Q: A lysine on a helix of the target, an acylphosphatase from Motilimonas, meets both chains of this antibody Fv. What surrounds it?

The target sequence is: MAHIGVEVLVSGVVQGVGFRFFTTREAEKLEITGHVSNLADGDVRVEAYGDPANIKTLLAWLEHGPNSAKVAHLVAKEIPFKQVHAFTVE

The starting Fv is: VH: EVQLVESGAEVKKPGASVKVSCKASGYTSTSLYSHWVRQAPGQRLEWMGWIDLDSGETKYSQKFQDRVTITRDTSASTAYMELSSLRSEDTAIYYCARGFNIEVEIDFLNLGDYFKYWGQGTLVTVSS VL: QSALTQPASVSGSPGQSITISCTGTSSDLGDDNSVSWFQQHPGKAPKLMLYDDSKRPSGVSSRFSGSKSGNTASLTISGLQAEDEADYYCSSETDDSRVVFGGGTKLTVL

Backbone model:
């Protein structure tokens, strides 16, 4: 299956807990590109591009995130694929 | 955190029915299935059926389809399993199970149809 | 209801690797059929160890790995530990949207 893009919105105690750092590490292990960013409302946004099976693995990890996080809600939506070369923190 | 809490143990006579409840807490996803699995003492796991908690659609094991009914109460996040015409061989622990708590709007990435979280089990004893 | 075929028991010593097989028909356990693996300690509910043939949920040790070839799925436990002693079940989502479990395998750590 061709590579896809997803947008993930994560709410809870998810900022200031290493969420962006650990998400970057997981994405790199899975050959996923894109970025993770803190939003003004306290949520984290993940934009991820990659193989659908690897994206599914990343989503399952995001349910809990890093040990210091408390994920309350997670919504994933499809977005158009975009060719980017790394997974970064923004 | 996600927890599934089942109703208490039941003692029934042959020919009766039993209805076991499974109340979920900590779920925010609506794209979920609830599965029911039983295990007689010292025996293997047996799948009984699922309900799609969003649509109400059900699928039952061929073994149980004549006697099992799975329902849900969407307002209370509770699923129910009712088994009728009980026999002694229906003595078992009855488990509910649900998938990952992730709202995924992409069908082929859905994580709601797995056995990620389990209830504590409900012992149903069928005896004269 | 058909069952997937597992060996009744398997044993190993601490530190060794062991593999548990799970075999079904092509309609029960083929390329498009998602296999899961469960660990069950006495008196406890099953715990999901692997899903979609080889994926680990958060909190499951990388000592647990899975594979599927033809109509046989395999669970491998490396670096065997005493707490791995349990019953192990496979399951598969069949072509008709039902679920079938294997008969279970008792793992003994000697």

A: All structures and binding effects here are computed, not measured. Numbering is sequential along each chain; binder residues carry VH or VL, and unprefixed residues are the target's.

That lysine, K56, forms a salt bridge with VL D52 and a hydrogen bond with VH Y114. From CDR-H3, VH F100, VH L109 and VH L111 cover its helix, while VH E103 and VH E105 pair backbone to backbone with a strand at L74 and A76.

Q: Predict the consequence of VH S29F with VH G112P for target engagement.

A: Probably weaker engagement. Neither position holds a steady target contact before or after, but VH Y114 loses its hydrogen bond to K56, and VH V104 and VH L109 leave L59. Proline may strain CDR-H3, though either replacement could be responsible.

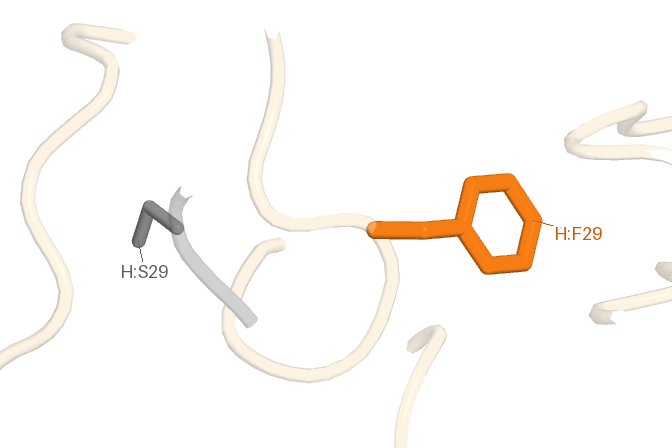
VH S29F, with the old binder laid onto the new pose, has its old side chain gray and its new one orange; target residues, blue in close-ups, are too distant to draw. These views use one predicted model apiece and draw its polar contacts as dashes; the text follows the consensus of the predictions, so the two can differ.

Q: Would VH F100P hurt how this binder sticks to the target?

A: Yes, it's predicted to hurt badly. The phenylalanine lies against A60 and E63, whereas proline only grazes E63, and VH L111 also leaves A60. In this loop, nothing seems to make up for the lost helix cover.

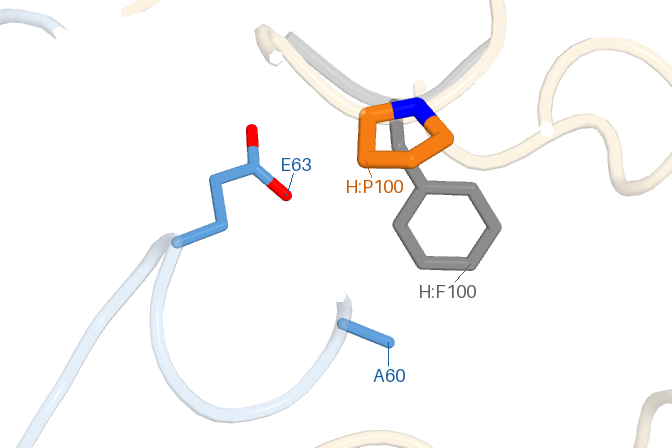
VH F100P is shown with target A60 and E63.

Q: Would swapping the running best for the VH I106L, VL S58D variant improve our hit?

A: No, a predicted setback. The isoleucine rests on K77 and E78, and leucine keeps only E78. The aspartate settles against W61, which serine merely brushes. A beta-branched residue may suit the strand better, but the replacements aren't separated.

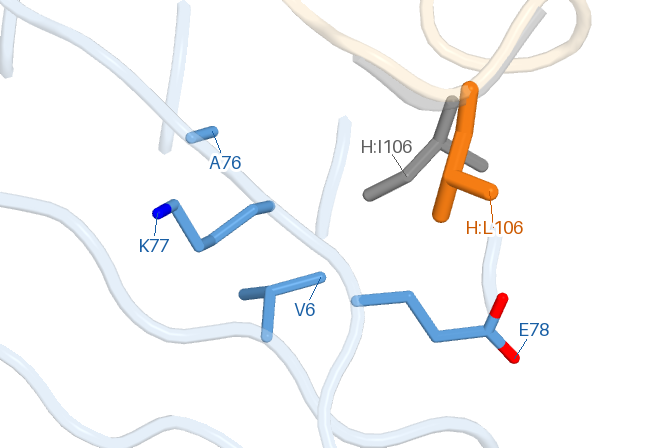
VH I106L is shown with target V6, A76, K77 and E78.

Q: How would binding shift if the binder took on VH L111P?

A: It would likely weaken sharply. This CDR-H3 leucine nestles among K56, L59 and A60, and the proline variant has no reliable placement. Proline plausibly removes nonpolar reach and restricts the backbone.

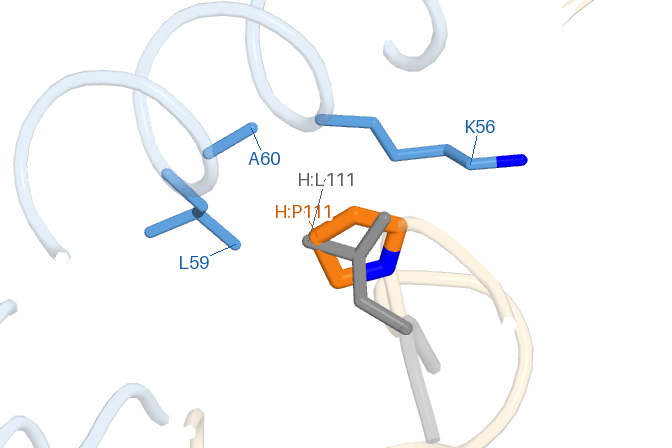
VH L111P is shown with target K56, L59 and A60.

Q: Should I prioritize VH D107P when choosing which binders to make?

A: Yes; predicted binding rises, and this becomes the running best. Neither residue touches the target steadily, but VH N101 now leans on E63 and VH I102 on L59. Proline may steady CDR-H3 in a shape that fits the helix.

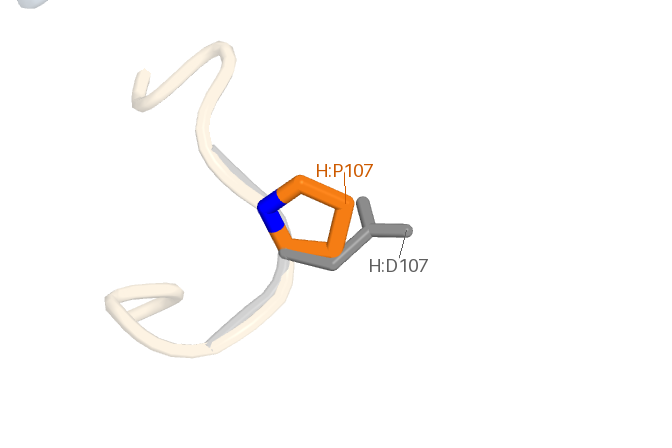
VH D107P is shown with no target residue near enough to draw.

Q: What do you predict for engagement on adding VH E103Y and VL D52E?

A: Probably much weaker engagement. The tyrosine keeps the backbone bonds to L74 and A76 and the V75 contact, and the glutamate keeps the K56 salt bridge. However, VH Y114 loses K56 and VH V104 loses L59. The longer acid, now pressed against K56, may displace VH Y114, though either replacement could be at fault.

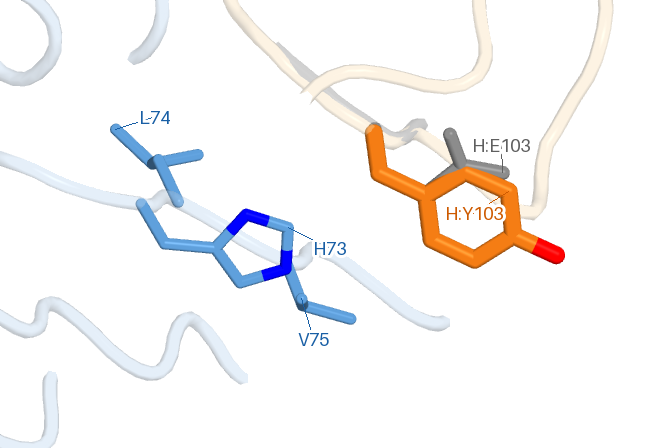
VH E103Y is shown with target H73, L74 and V75.

Q: Would VH F100E with VH V104P hurt how the binder sticks?

A: Yes, it's predicted to hurt greatly. In the running best, VH F100 covers A60 and E63, and VH V104 spans L59 and A76. The variant can't be placed with confidence. An acid near E63 and a proline within the pairing stretch are both plausible liabilities.

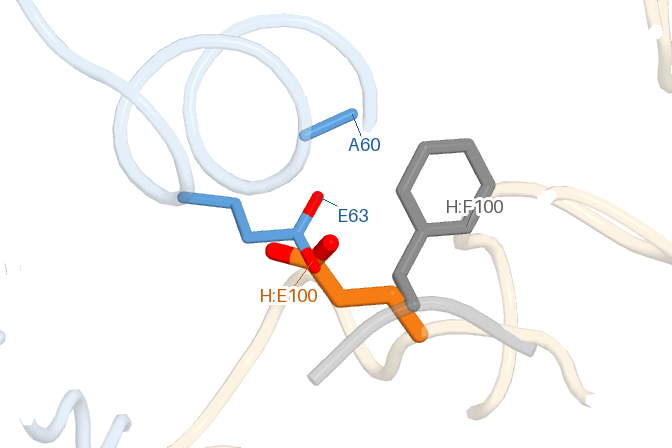
VH F100E, laid onto the earlier design's pose, is shown with target A60 and E63.

Q: Would swapping the running best for the VH E105Y variant be an improvement?

A: No, it's a lateral change by prediction, so it isn't kept. Tyrosine preserves the A76 backbone bond and K77 contact and adds V75, while VH E103 gains a hydrogen bond to H73. These additions bring no clear benefit.

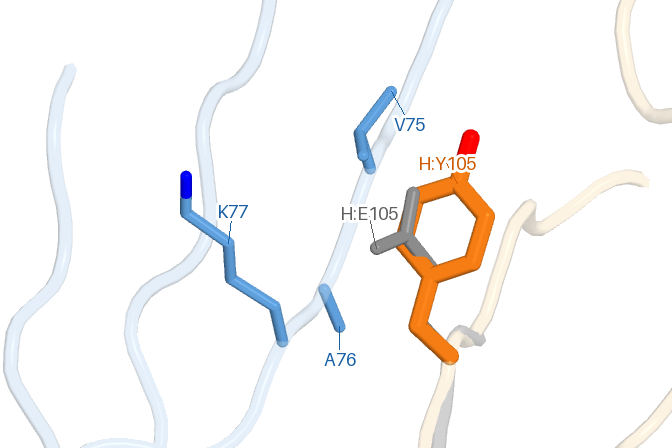
VH E105Y is shown with target V75, A76 and K77.

Q: How would binding shift with VL Y51R?

A: It would likely weaken a great deal. Either residue at this framework position only skims K56, T57 and A60, and elsewhere VH V104 loses A76. The contacts hardly explain so large a drop; positive charge beside K56 might.

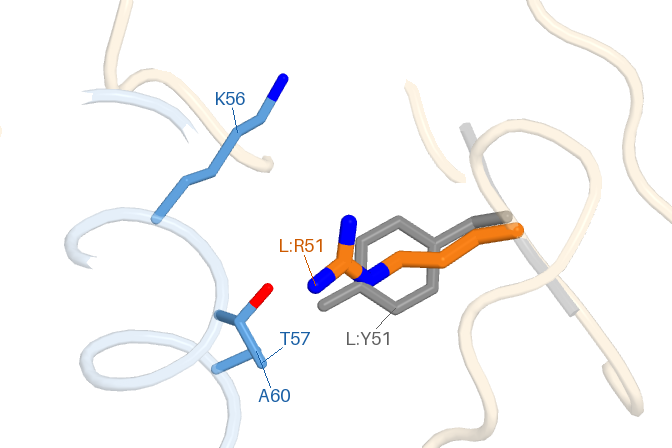
VL Y51R is shown with target K56, T57 and A60.

Q: Should I prioritize VH F100N with VL S58G?

A: No; expected binding falls steeply, and no dependable pose emerges. The replacements remove the ring lying on A60 and E63 and the CDR-L2 serine side chain near H64. Either loss could matter.

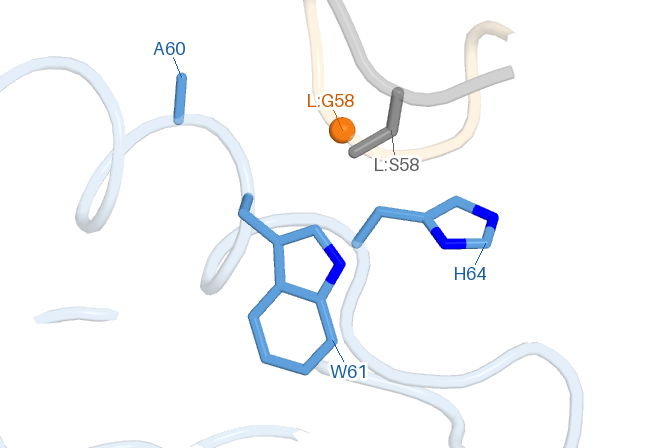
VL S58G is shown with target A60, W61 and H64.

Q: Predict the consequence of VH F100P with VH E103D.

A: Probably far weaker engagement. Proline gives up A60 and scarcely reaches E63. Aspartate keeps the strand pairing and bonds to H73 but leaves V75, while VH V104 loses L59 and A76. A new salt bridge from VH K116 to E63 apparently can't offset the lost packing.

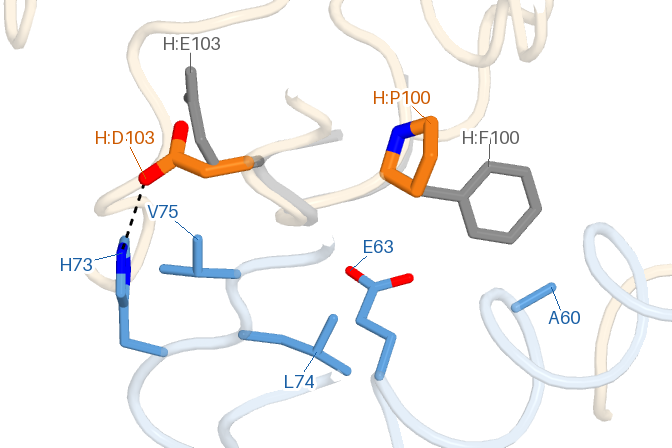
VH E103D and VH F100P are shown with target A60, E63, H73, L74 and V75.

Q: Would VH F100L with VL K55R hurt binding?

A: Yes, it's predicted to hurt. Leucine still covers A60 and E63, and the CDR-L2 arginine keeps the T57 hydrogen bond while reaching A53 and N54. The cost may lie elsewhere, as VH V104 leaves L59 and A76 and VH F108 moves from P52 to E78.

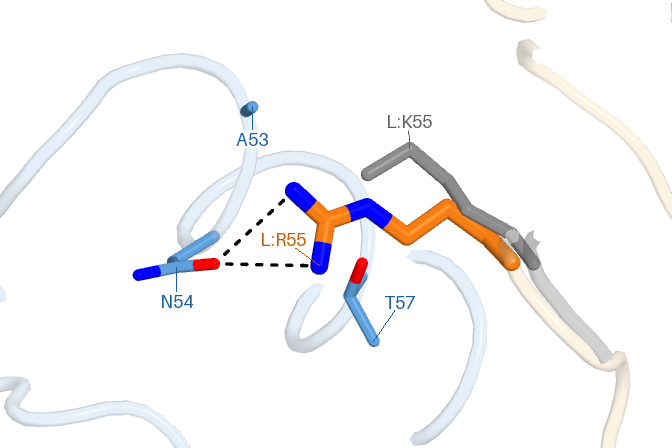
VL K55R is shown with target A53, N54 and T57.

Q: Would the VH I106W, VH L111W variant improve on the running best?

A: No, a large predicted setback, with no trustworthy pose. VH I106 fits against V6, K77 and E78, and VH L111 against K56, L59 and A60. Tryptophan may be too bulky for one or both places.

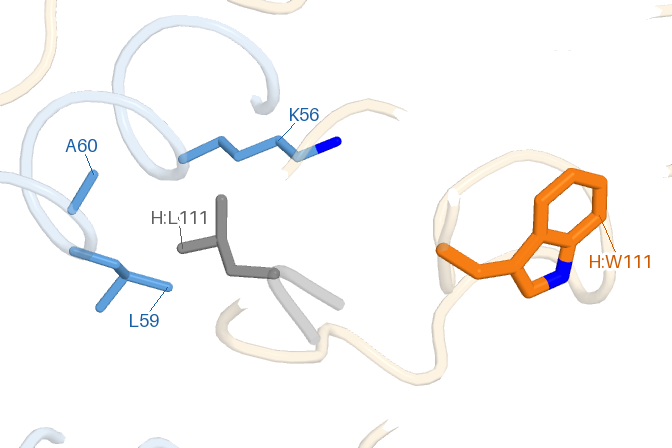
VH L111W, laid onto the earlier design's pose, is shown with target K56, L59 and A60.

Q: How would binding shift if the binder took on VH T28H and VH F100R?

A: It would likely weaken severely. In CDR-H1, histidine still touches H73 but lacks threonine's hydrogen bonds to A72 and H73. Arginine makes a salt bridge with E63 but abandons A60. The pose shifts, taking VH N101 from E63 to the strand, which suggests a disturbed fit on the helix.

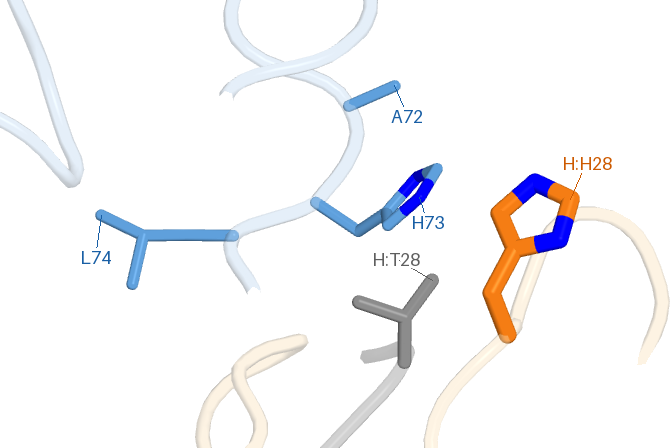
VH T28H is shown with target A72, H73 and L74.

Q: Does VH E103K with VH E105N deserve priority?

A: Not particularly; predicted binding is about unchanged, and the running best stays. Lysine keeps the backbone bonds and V75 contact, so an acid seems dispensable there. Asparagine loses the A76 backbone bond and only brushes the strand, while VH L109 gains I55. The contacts don't readily explain this tolerance.

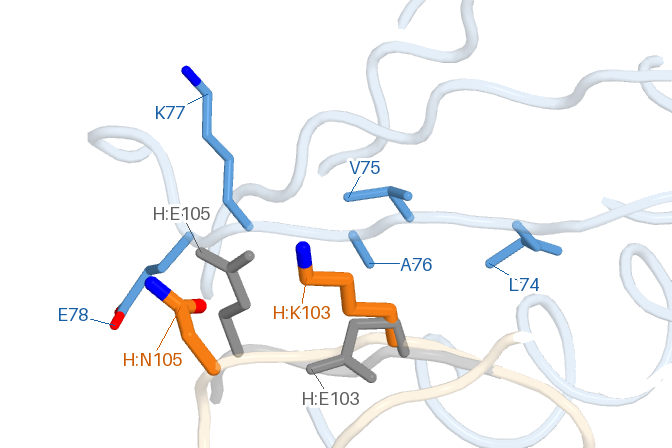
VH E103K and VH E105N are shown with target L74, V75, A76, K77 and E78.

Q: Predict the consequence of VH E105Y with VH L111F for engagement.

A: Probably stronger engagement, and both join VH D107P in the running best. Tyrosine again adds V75. Phenylalanine keeps K56 and L59 but not A60, and the VH N110 backbone gains a hydrogen bond to K56. Since VH E105Y alone is neutral, the phenylalanine seems to matter, by itself or with the tyrosine, perhaps by reseating the loop around K56.

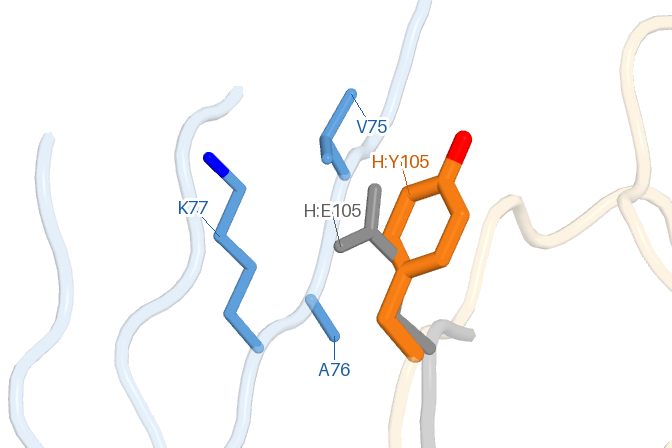
VH E105Y is shown with target V75, A76 and K77.

Q: Would VH F100P with VH N110T hurt how this binder sticks?

A: No, it's predicted to help, actually, and both are carried forward. Proline again loses A60 and barely meets E63, and threonine retains the backbone bond to K56. Meanwhile VH Y105 extends the backbone pairing to E78, VH I102 gains L74, and VH T28 bonds to H73. A better grip on the strand may outweigh the lost ring. Whether threonine or the earlier replacements make proline acceptable is unresolved.

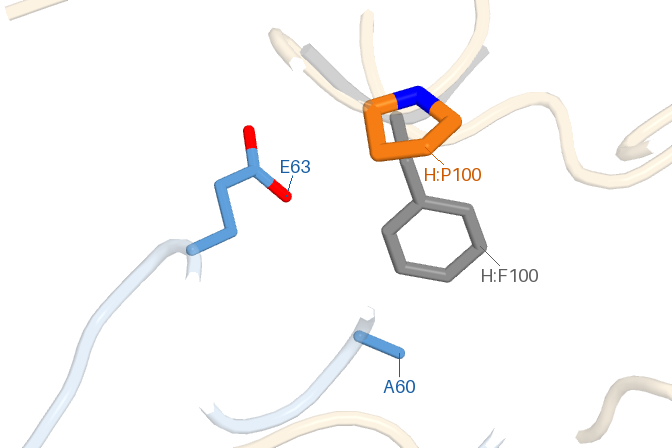
VH F100P is shown with target A60 and E63.

Q: Would swapping the running best for the VH E103L, VH Y105I variant improve our hit?

A: No, a major predicted setback. Leucine preserves glutamate's contacts, but isoleucine loses V75 and the E78 backbone bond, and VH P107 slips off E78. Shorter strand pairing is a plausible cause, though the leucine can't be cleared.

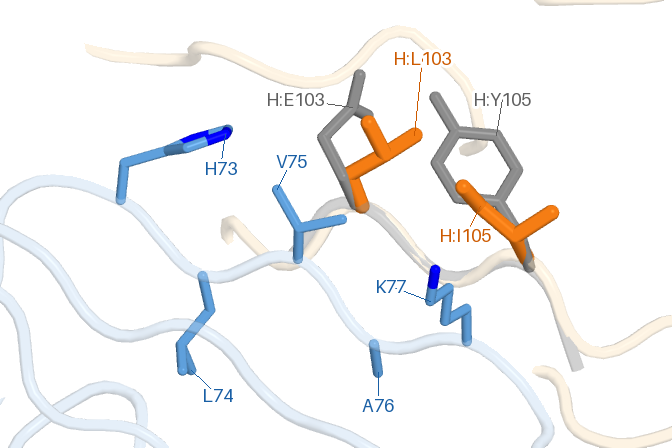
VH Y105I and VH E103L are shown with target H73, L74, V75, A76 and K77.

Q: Which design is best overall?

A: The one carrying VH F100P, VH E105Y, VH D107P, VH N110T and VH L111F, all in CDR-H3. It is predicted to bind far better than the start, with a confidently modelled interface.

Its sequence is: VH: EVQLVESGAEVKKPGASVKVSCKASGYTSTSLYSHWVRQAPGQRLEWMGWIDLDSGETKYSQKFQDRVTITRDTSASTAYMELSSLRSEDTAIYYCARGPNIEVYIPFLTFGDYFKYWGQGTLVTVSS VL: QSALTQPASVSGSPGQSITISCTGTSSDLGDDNSVSWFQQHPGKAPKLMLYDDSKRPSGVSSRFSGSKSGNTASLTISGLQAEDEADYYCSSETDDSRVVFGGGTKLTVL

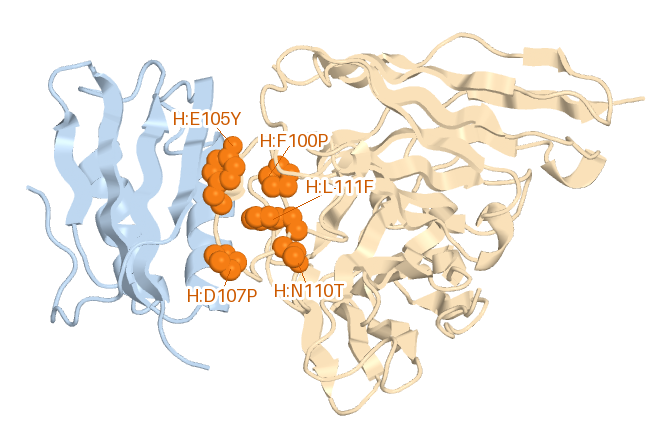
The final complex has the target pale blue, the binder pale orange, and side chains that differ from the start as orange spheres.

Q: What does this target want from a binder?

A: The predictions favor a CDR-H3 that pairs with the strand from L74 to E78 while covering the neighboring helix. VH E103 and VH Y105 supply the backbone bonds, with the tyrosine lying over V75 and K77. Nonpolar side chains do much of the packing: VH I102 between L59 and L74, VH I106 against V6 and the strand, and VH L109 on K56 and L59. Proline at VH 107 appears to help through loop shape.

Around K56, they favor phenylalanine at VH 111, a backbone bond from VH T110 and the short acid VL D52. The VH N101 backbone and VH Y117 hydrogen-bond to E63, and VH T28 to H73.

They disfavor proline at VH 111 and arginine at VL 51. Paired replacements also argue, less directly, against tryptophans at VH 106 and VH 111, and against charged or small polar residues at VH 100. Proline at VH 100 is favored only in the loop that also carries VH Y105, VH T110 and VH F111, so avoid transferring it alone.